# Nanobody substitutions at the surface of a HigA antidote protein

The target is a HigA family addiction module antidote protein from Spirochaetota.

Target sequence: MDEKFELPKIGDILVEEFLEPLEITPYRLAKDLGVSTSSILDLVHNKRKISVEMALRLSKYFGTTSKFWLNMQNELDLREMQEKLEKELDKIPNCKKTA

Starting nanobody (VHH), numbered sequentially along the chain: EVQVVESGGGLVQPGGSLRLSCAASGFSFDDSVERLAWYRQAPGNQHERVAIITLGGKTFYRDSVKGRFTISRDNAKNTGYLQMNSLKSEDTAVYYCATLNLTVVGDELSLKYWGQGTQVTVSS

Predicted complex (target, then binder):
């Protein structure tokens, strides 16, 4: 129940559900994906978002869909941003709504 | 309702075999379960990962079960399996199936599902 109030972060999912159980280090992941180690470390530490290119590389490597990574990121981003912008969004009228 | 139910446990003698099943409802294996895992927990121990299979078929086994256990998934039946052969007393535990899939139910976001587990007891 307490986990429902703390949204997972995408780097944590990568580490806990893929890297740790498969015994793959961030260094090995970067090498195998053909990307810089700093790119992977930024993902693992939640300092950058997953690009479409990275989603494709991860999906090929782990055997997931590419949409898994992107859909998860989108849901988390939407929930965070909806909360952050609540007051500003309330000021926006509905399209074609009569007064 | 999104649900995961484990079954197939029981009492078996050393050297015996069991096949565990993991049935899911409320979501589809063939387009949403990115990774299926079996965990186990013996009394007084933490959960330990036993086997993993991804949607693309990559597998991983804990060293102590490698060669004896086989994980598989039948996406058409929304069911995962753990075939356990050459069972030993140290395999005695409650076994849990864990799915990794993104679902939204109302305002709730959920990523991992697992059930209540199924008991496996290996003793003579």
């Amino acid at each position: 129940m307490d986990e429902k109030f703390e949204l997972p972060k995408i780097g944590d999912i990568l580490v806990e559900e893929f890297l740790e159980p498969l015994e793959i280090t961030p260094y090995r992941l970067a090498k195998d994906l053909g990307v810089s180690t700093s790119s992977i470390l930024d993902l693992v530490h939640n300092k950058r978002k997953i690009s479409v290119e990275m989603a494709l590389r991860l999906s090929k490597y782990f055997g997931t869909t590419s949409k898994f990574w992107l859909n998860m990121q989108n849901e988390l981003d939407l929930r965070e941003m909806q909360e952050k912008l609540e007051k500003e969004l309330d000021k926006i009228p509905n399209c074609k709504k009569t007064a | 309702e999104v649900q995961v139910v484990e079954s197939g446990g029981g009492l078996v003698q050393p050297g015996g075999s069991l096949r565990l099943s993991c049935a899911a409802s409320g979501f589809s294996f063939d387009d949403s379960v990115e990774r299926l895992a079996w965990y186990r927990q013996a009394p007084g121990n933490q959960h330990e990962r036993v086997a993993i299979i991804t949607l693309g078929g990559k597998t991983f086994y804990r060293d102590s079960v490698k060669g004896r256990f086989t994980i598989s998934r039948d996406n058409a039946k929304n069911t995962g399996y753990l075939q356990m052969n050459s069972l030993k007393s140290e395999d005695t535990a409650v076994y849990y199936c864990a799915t990794l899939n993104l679902t939204v139910v109302g305002d709730e976001l959920s990523l991992k599902y697992w059930g209540q587990g199924t008991q496996v007891t290996v003793s003579s």

Every binding outcome here is computed from predicted structures, and neither the structures nor the outcomes are measured.

## CDR contacts around target Thr65, Met72 and Arg79

Step 1 makes p.Glu34Val and p.Leu111Val in the binder. In CDR1, Glu34 lies against target Thr64, Thr65 and Phe68 and hydrogen-bonds to the backbone and side chain of Thr65. In CDR3, Leu111 touches target Ile13 and Met72. The variant is predicted to bind more weakly, so the starting sequence remains the working design. Its placement is uncertain, but valine's short, nonpolar side chain could not reproduce those hydrogen bonds.

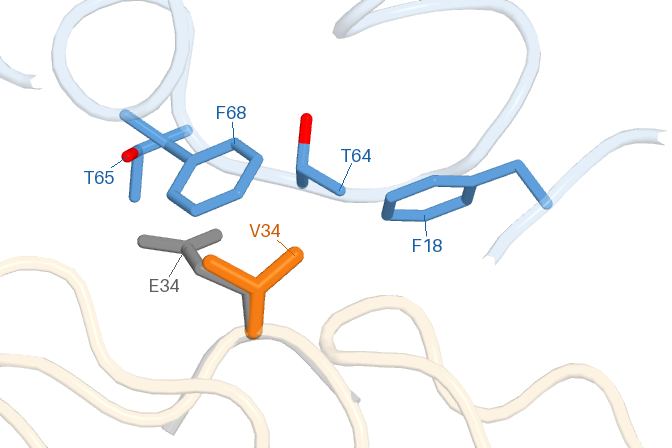
Binder p.Glu34Val is overlaid on the earlier pose, with the old side chain gray, the new one orange, and target Thr64, Thr65 and Phe68 blue. Each close-up shows one of several predicted models, with close polar atoms joined by dashes; the text counts only contacts that most of the models share.

Step 2 pairs p.Phe60Lys with p.Leu111Val. Binder Phe60, in CDR2, covers target Pro21, Leu22 and Glu23, while Leu111 meets target Ile13 and Met72. The pair underperforms in silico. No reliable complex emerges, though reduced hydrophobic coverage is a plausible cause.

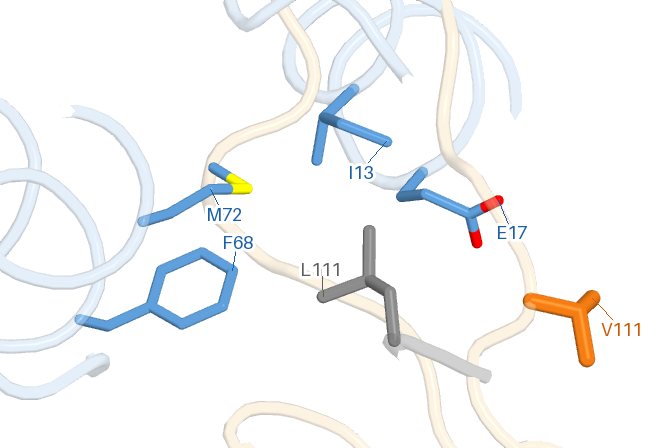
Binder p.Leu111Val is overlaid on the earlier pose near target Ile13 and Met72.

Step 3 introduces p.Glu108Asp and p.Leu109Asn in CDR3, where Glu108 touches target Lys4 and Leu109 rests against target Glu75 and Arg79. The predicted effect is negative. The new contacts are unresolved; asparagine may suit the aliphatic stems of those charged target residues less well than leucine.

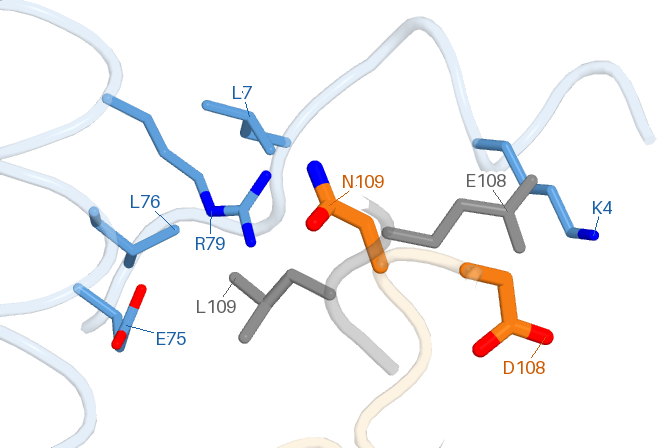
Binder p.Glu108Asp and p.Leu109Asn are overlaid on the earlier pose beside target Lys4, Glu75 and Arg79.

Step 4 combines p.Thr54His and p.Leu102Ser. Thr54 in CDR2 hydrogen-bonds to the backbone of target Phe62, and Leu102 in CDR3 contacts target Asn71 and Met72. By the model, this variant is less likely to bind. It cannot be placed with confidence, but histidine might crowd its site while serine gives up nonpolar surface.

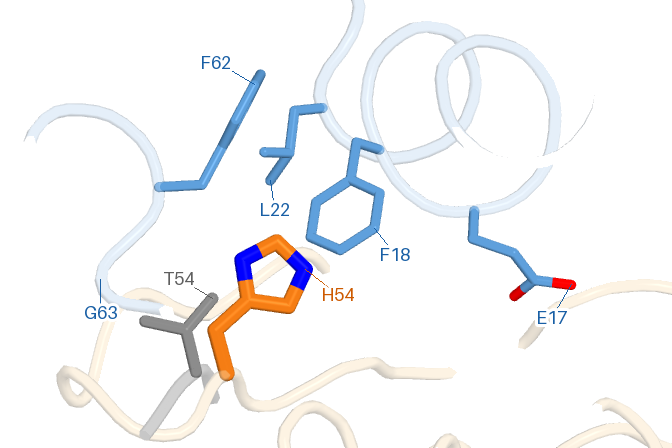
Binder p.Thr54His is shown with target Phe18, Leu22 and Phe62.

Step 5 tests p.Arg35Ser and p.Leu109Tyr. Arg35 in CDR1 forms a salt bridge with target Glu17, and binder Leu109 lies along target Glu75 and Arg79. Predicted binding weakens. Without a dependable structure, the lost charge and the bulkier ring both remain possible causes.

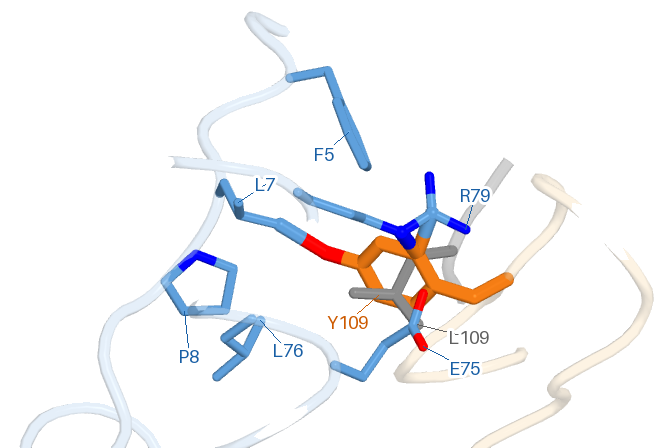
Binder p.Leu109Tyr appears near target Leu7, Glu75, Leu76 and Arg79.

Step 6 applies p.Glu34Gly and p.Arg35Lys to the neighbors that bond with target Thr65 and Glu17, respectively. The variant underperforms in silico, and its orientation is unclear. Lysine keeps the charge with less reach, while glycine removes a side chain and may loosen CDR1.

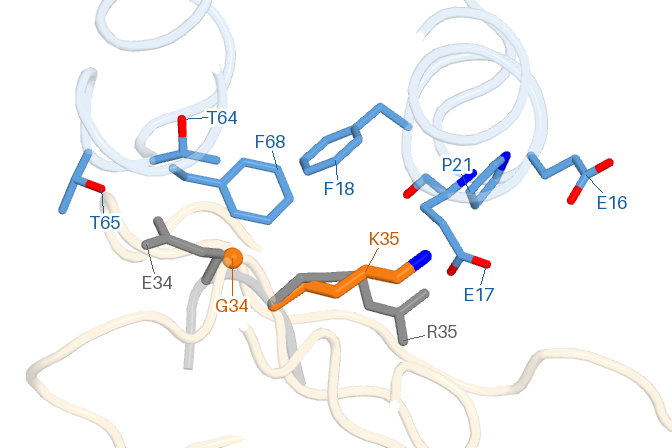
Binder p.Glu34Gly and p.Arg35Lys are overlaid on the earlier pose near target Glu17, Thr65 and Phe68.

Step 7 brings p.Glu34Met and p.Leu111Met, replacing the hydrogen-bond partner of target Thr65 and the leucine against target Ile13 and Met72. The model rates binding as less likely and offers no trustworthy arrangement. Methionine has length at position 34 but probably lacks the polar tip that the site favors.

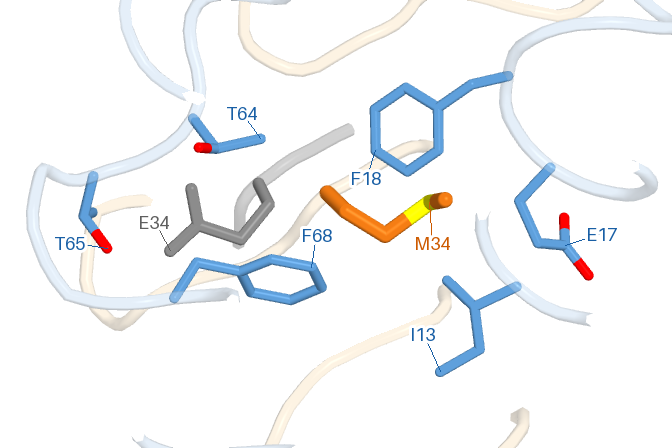
Binder p.Glu34Met is drawn with target Thr64, Thr65 and Phe68.

Step 8 makes p.Glu34Gln and p.Leu111Tyr, again replacing the partners of target Thr65 and of target Ile13 and Met72. This variant is predicted to bind more tightly and becomes the working design. Binder Gln34 retains the bond to the Thr65 backbone, and Tyr111 keeps leucine's contacts while reaching target Pro8. Elsewhere, framework Arg49 gains a hydrogen bond to the backbone of target Pro21, and binder Ile52 meets target Leu22. A neutral amide and a broader ring could both help, but their contributions are not separated.

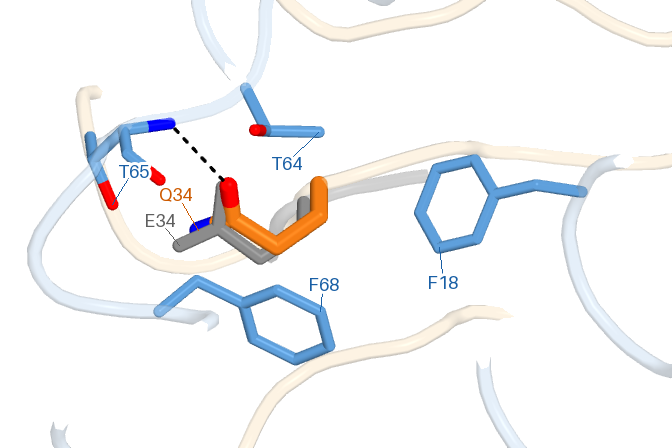
Binder p.Glu34Gln is shown beside target Thr64, Thr65 and Phe68.

## The target surface from Glu17 to Glu23 and the Gly63 loop

Step 9 introduces p.Asp31Asn and p.Phe60Asn. Asp31 in CDR1 only grazes target Thr65, and binder Phe60 now rests on target Leu22 and Glu23. The pair outperforms the working design in silico, and both substitutions carry forward. Asn31 stays peripheral, whereas Asn60 touches Leu22 and hydrogen-bonds to the backbone of target Pro21. Binder Arg35 and Thr54 also settle against target Phe18, with Thr54 reaching Leu22. An amide may suit this helix end, where backbone carbonyls are often free to accept a bond.

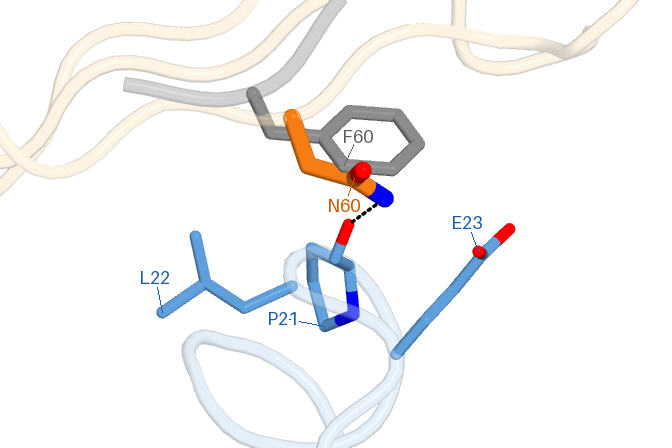
Binder p.Phe60Asn appears with target Pro21, Leu22 and Glu23.

Step 10 tests p.Arg35Ala and p.Thr54Ala. Both old side chains touch target Phe18; Arg35 also pairs with target Glu17, while Thr54 contacts target Leu22 and bonds to the Phe62 backbone. Predicted binding is essentially unchanged, and the working design stays. Ala35 still meets Phe18, but the salt bridge and threonine's hydrogen bond disappear. New contacts from binder Phe29 to target Glu75 and binder Asp30 to target Thr65 may compensate.

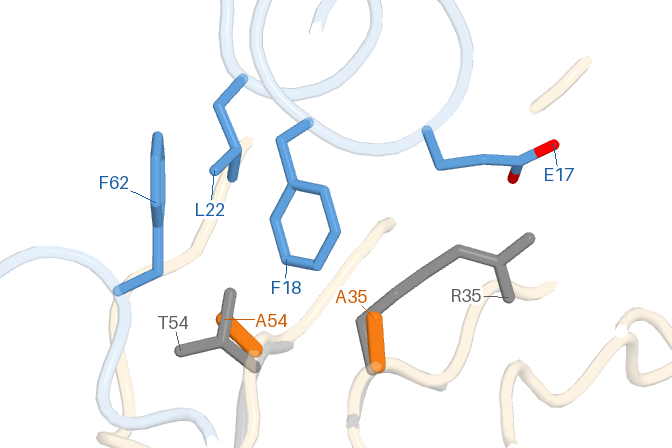
Binder p.Arg35Ala and p.Thr54Ala are drawn with target Glu17, Phe18, Leu22 and Phe62.

Step 11 combines p.Gln34Glu and p.Asn60Val. Binder Gln34 currently bonds to both backbone and side chain of target Thr65, and Asn60 to the backbone of target Pro21. The predicted effect is strongly negative. Glu34 keeps the Thr65 bonds, so its contacts do not explain the drop. Val60 touches target Leu22 but loses the Pro21 bond, and binder Arg35 and Thr54 lose contact with target Phe18. These losses or the added charge may be responsible.

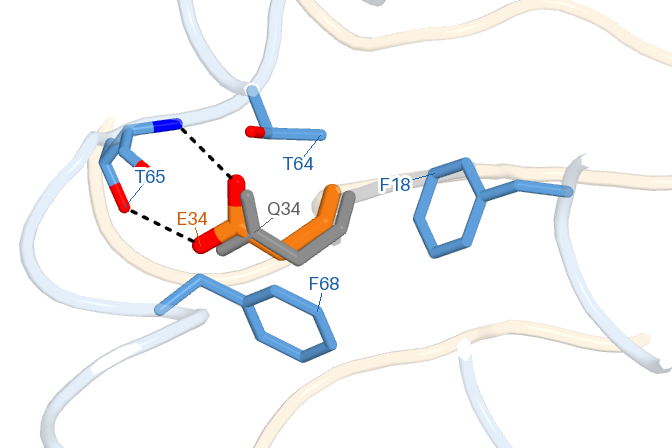
Binder p.Gln34Glu is shown near target Phe18, Thr65 and Phe68.

Step 12 applies p.Gln34Val and p.Lys112Arg. Binder Gln34 bonds to target Thr65, and Lys112 in CDR3 forms a salt bridge with target Glu17. By the model, binding is far less likely. No convincing complex forms; since arginine preserves the charge, losing the polar group at 34 is a plausible but unisolated cause.

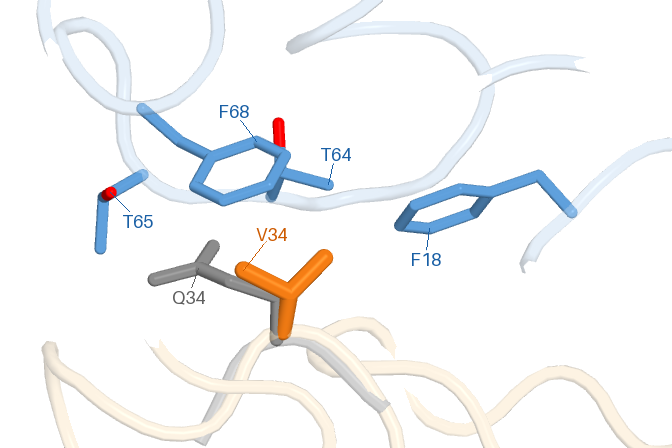
Binder p.Gln34Val is overlaid on the earlier pose beside target Thr64, Thr65 and Phe68.

Step 13 pairs p.Arg35Ala with p.Leu55Arg. Binder Arg35 engages target Glu17 and Phe18, and Leu55 in CDR2 touches target Thr64. Tighter binding is predicted, and this becomes the working design. Arg55 stretches along target Gly63, Thr64 and Thr65 and hydrogen-bonds to the Gly63 backbone. Binder Gly56 switches its backbone bond from target Gly63 to Phe62. Ala35 hardly reaches the target, but binder Lys112 now lies against its salt-bridge partner Glu17. Fuller coverage of the loop may outweigh what is lost at position 35.

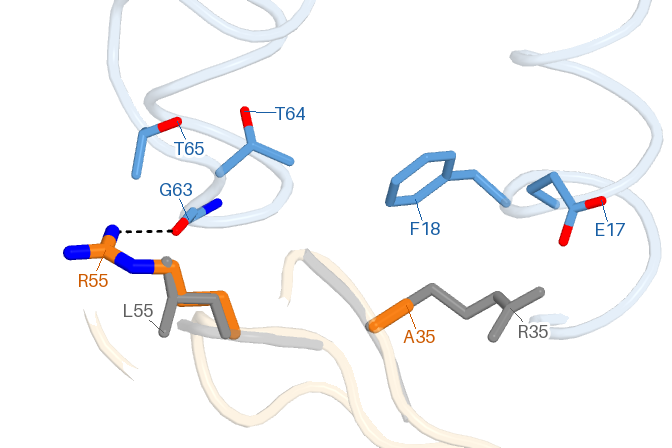
Binder p.Leu55Arg and p.Arg35Ala appear with target Glu17, Phe18, Gly63, Thr64 and Thr65.

## The CDR2 face and the patch around target Ile13

Step 14 makes p.Ile52His and p.Tyr111Trp. Ile52 in CDR2 sits on target Pro21 and Leu22, and binder Tyr111 covers target Pro8, Ile13 and Met72. The variant underperforms by a wide margin in silico. Its contacts cannot be assigned, but histidine may be too polar for the first patch, or tryptophan too large for the second.

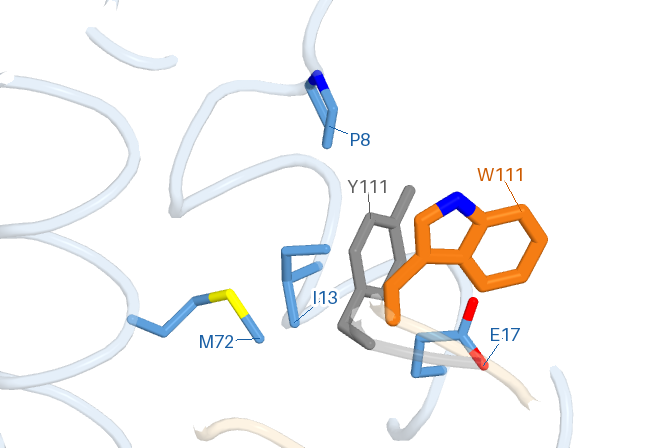
Binder p.Tyr111Trp is overlaid on the earlier pose near target Pro8, Ile13 and Met72.

Step 15 introduces p.Gln34Glu and p.Asn60Phe, both starting residues. Binder Gln34 bonds to target Thr65, while Asn60 now bonds to target Glu23 as well as the Pro21 backbone. The variant is predicted to bind much more weakly. The nanobody shifts, Phe60 touches only target Leu22, and binder Arg55 loses its bond to target Gly63. Glu34 again keeps the Thr65 bonds. The missing amide at 60 is a likely contributor, although the charge at 34 cannot be excluded.

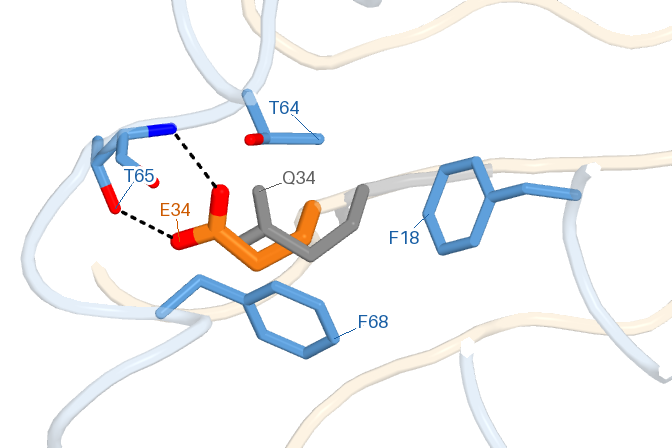
Binder p.Gln34Glu is drawn beside target Thr64, Thr65 and Phe68.

Step 16 tests p.Arg55Tyr and p.Lys58Asn in CDR2. Arg55 follows the target loop from Gly63 to Thr65, and Lys58 leans on target Tyr61. The predicted effect is negative. Asn58 gains a bond to the Tyr61 backbone, but Tyr55 touches only Gly63, without arginine's hydrogen bond. A rigid ring probably follows this loop less well than a long, flexible side chain.

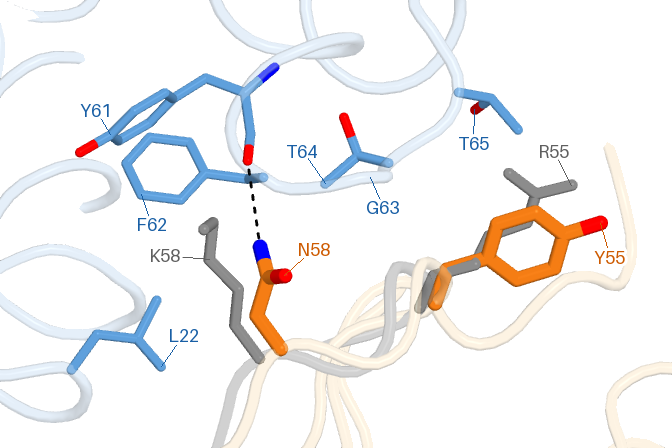
Binder p.Arg55Tyr and p.Lys58Asn are shown with target Tyr61, Gly63, Thr64 and Thr65.

Step 17 combines p.Lys58Met and p.Glu108Trp. Binder Lys58 contacts target Tyr61, and Glu108 just brushes target Arg79. The variant performs about equally in silico and is not carried forward. Met58 spreads over target Leu22, Tyr61 and Phe62, while Trp108 remains marginal. The contacts do not explain why the extra packing brings no gain.

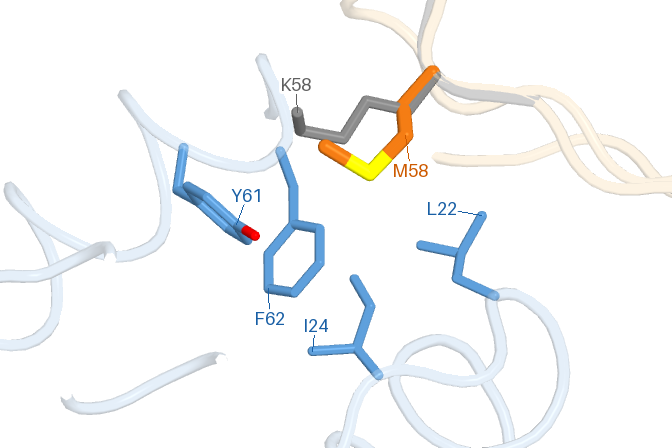
Binder p.Lys58Met appears near target Leu22, Tyr61 and Phe62.

Step 18 applies p.Gly56Tyr and p.Asn60Lys. Binder Gly56 shares a backbone hydrogen bond with target Phe62, and Asn60 bonds to target Pro21 and Glu23. The model finds binding much less likely and gives no settled geometry. Tyrosine may obstruct the close backbone approach that glycine allows, and lysine may overshoot asparagine's partners.

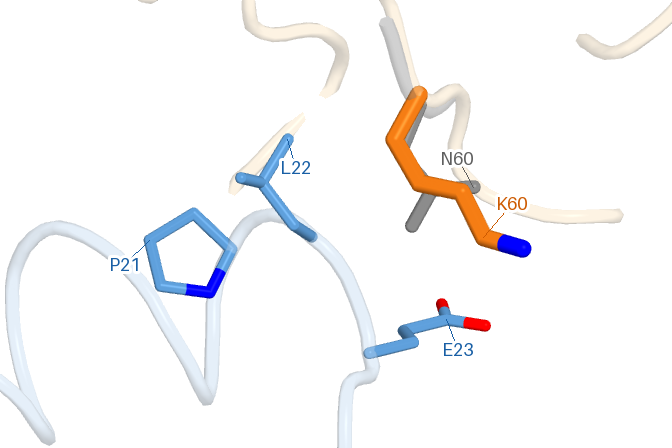
Binder p.Asn60Lys is drawn with target Pro21, Leu22 and Glu23.

Step 19 makes p.Asn31Glu and p.Tyr111Phe. Binder Asn31 skims target Thr65, and Tyr111 lies over target Pro8, Ile13 and Met72. The predicted effect is neutral, leaving the working design in place. Both new residues keep the old contacts, suggesting that the ring at 111 matters more than its hydroxyl and that position 31 is tolerant.

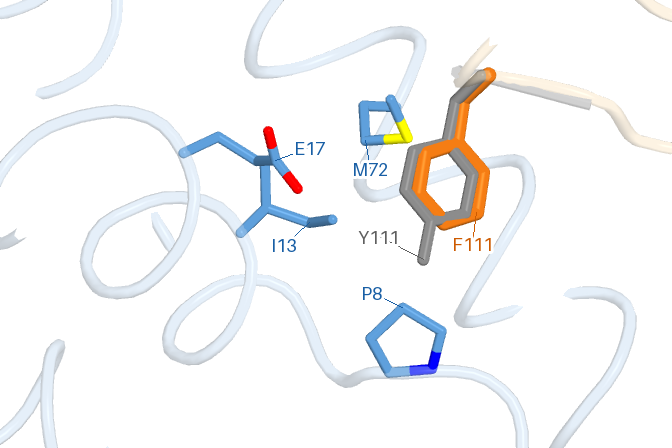
Binder p.Tyr111Phe is shown beside target Pro8, Ile13 and Met72.

## The whole interface

The best design comes from step 13 and carries p.Asp31Asn, p.Glu34Gln, p.Arg35Ala, p.Leu55Arg, p.Phe60Asn and p.Leu111Tyr. It is predicted to bind far more tightly than the start, with a confidently modelled interface.

Final sequence: EVQVVESGGGLVQPGGSLRLSCAASGFSFDNSVQALAWYRQAPGNQHERVAIITRGGKTNYRDSVKGRFTISRDNAKNTGYLQMNSLKSEDTAVYYCATLNLTVVGDELSYKYWGQGTQVTVSS

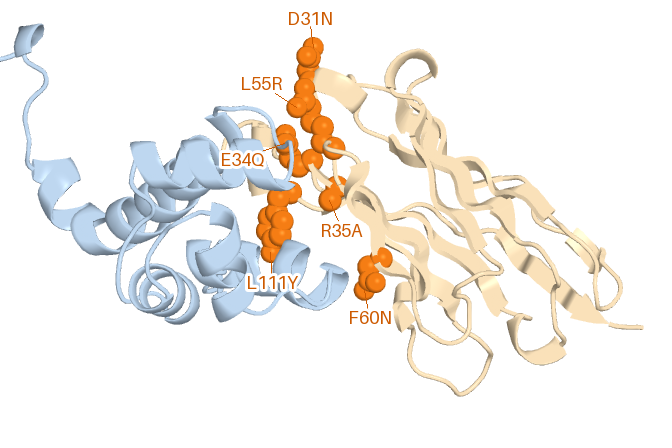
The final complex shows the target in pale blue and the binder in pale orange, with side chains that differ from the start as orange spheres.

Because substitutions come in pairs, the preferences of single positions are inferences. The predictions favor a binder that hydrogen-bonds to the target's exposed backbone: glutamine at 34 for target Thr65, asparagine at 60 for target Pro21, arginine at 55 along the target's Gly63 loop, and Thr54 and Gly56 beside target Phe62.

They also favor nonpolar cover around those bonds. Tyrosine or phenylalanine at binder position 111 spans target Pro8, Ile13 and Met72, and binder Ile52 covers target Pro21 and Leu22. In CDR3, Leu100, Leu102, Val104 and Leu109 line the target helices. Binder Lys112 supplies a salt bridge to target Glu17, and another from position 35 appears dispensable. Binder positions 31, 58 and 108 accept some variation.

The predictions disfavor variants with glycine or a nonpolar residue at 34, and those that replace Asn60, whether or not glutamate returns at 34. Other choices to treat warily, each seen only in unfavorable pairs, include valine, methionine or tryptophan at 111, histidine at 52 or 54, tyrosine at 55 or 56, and replacements for the leucines at 102 and 109.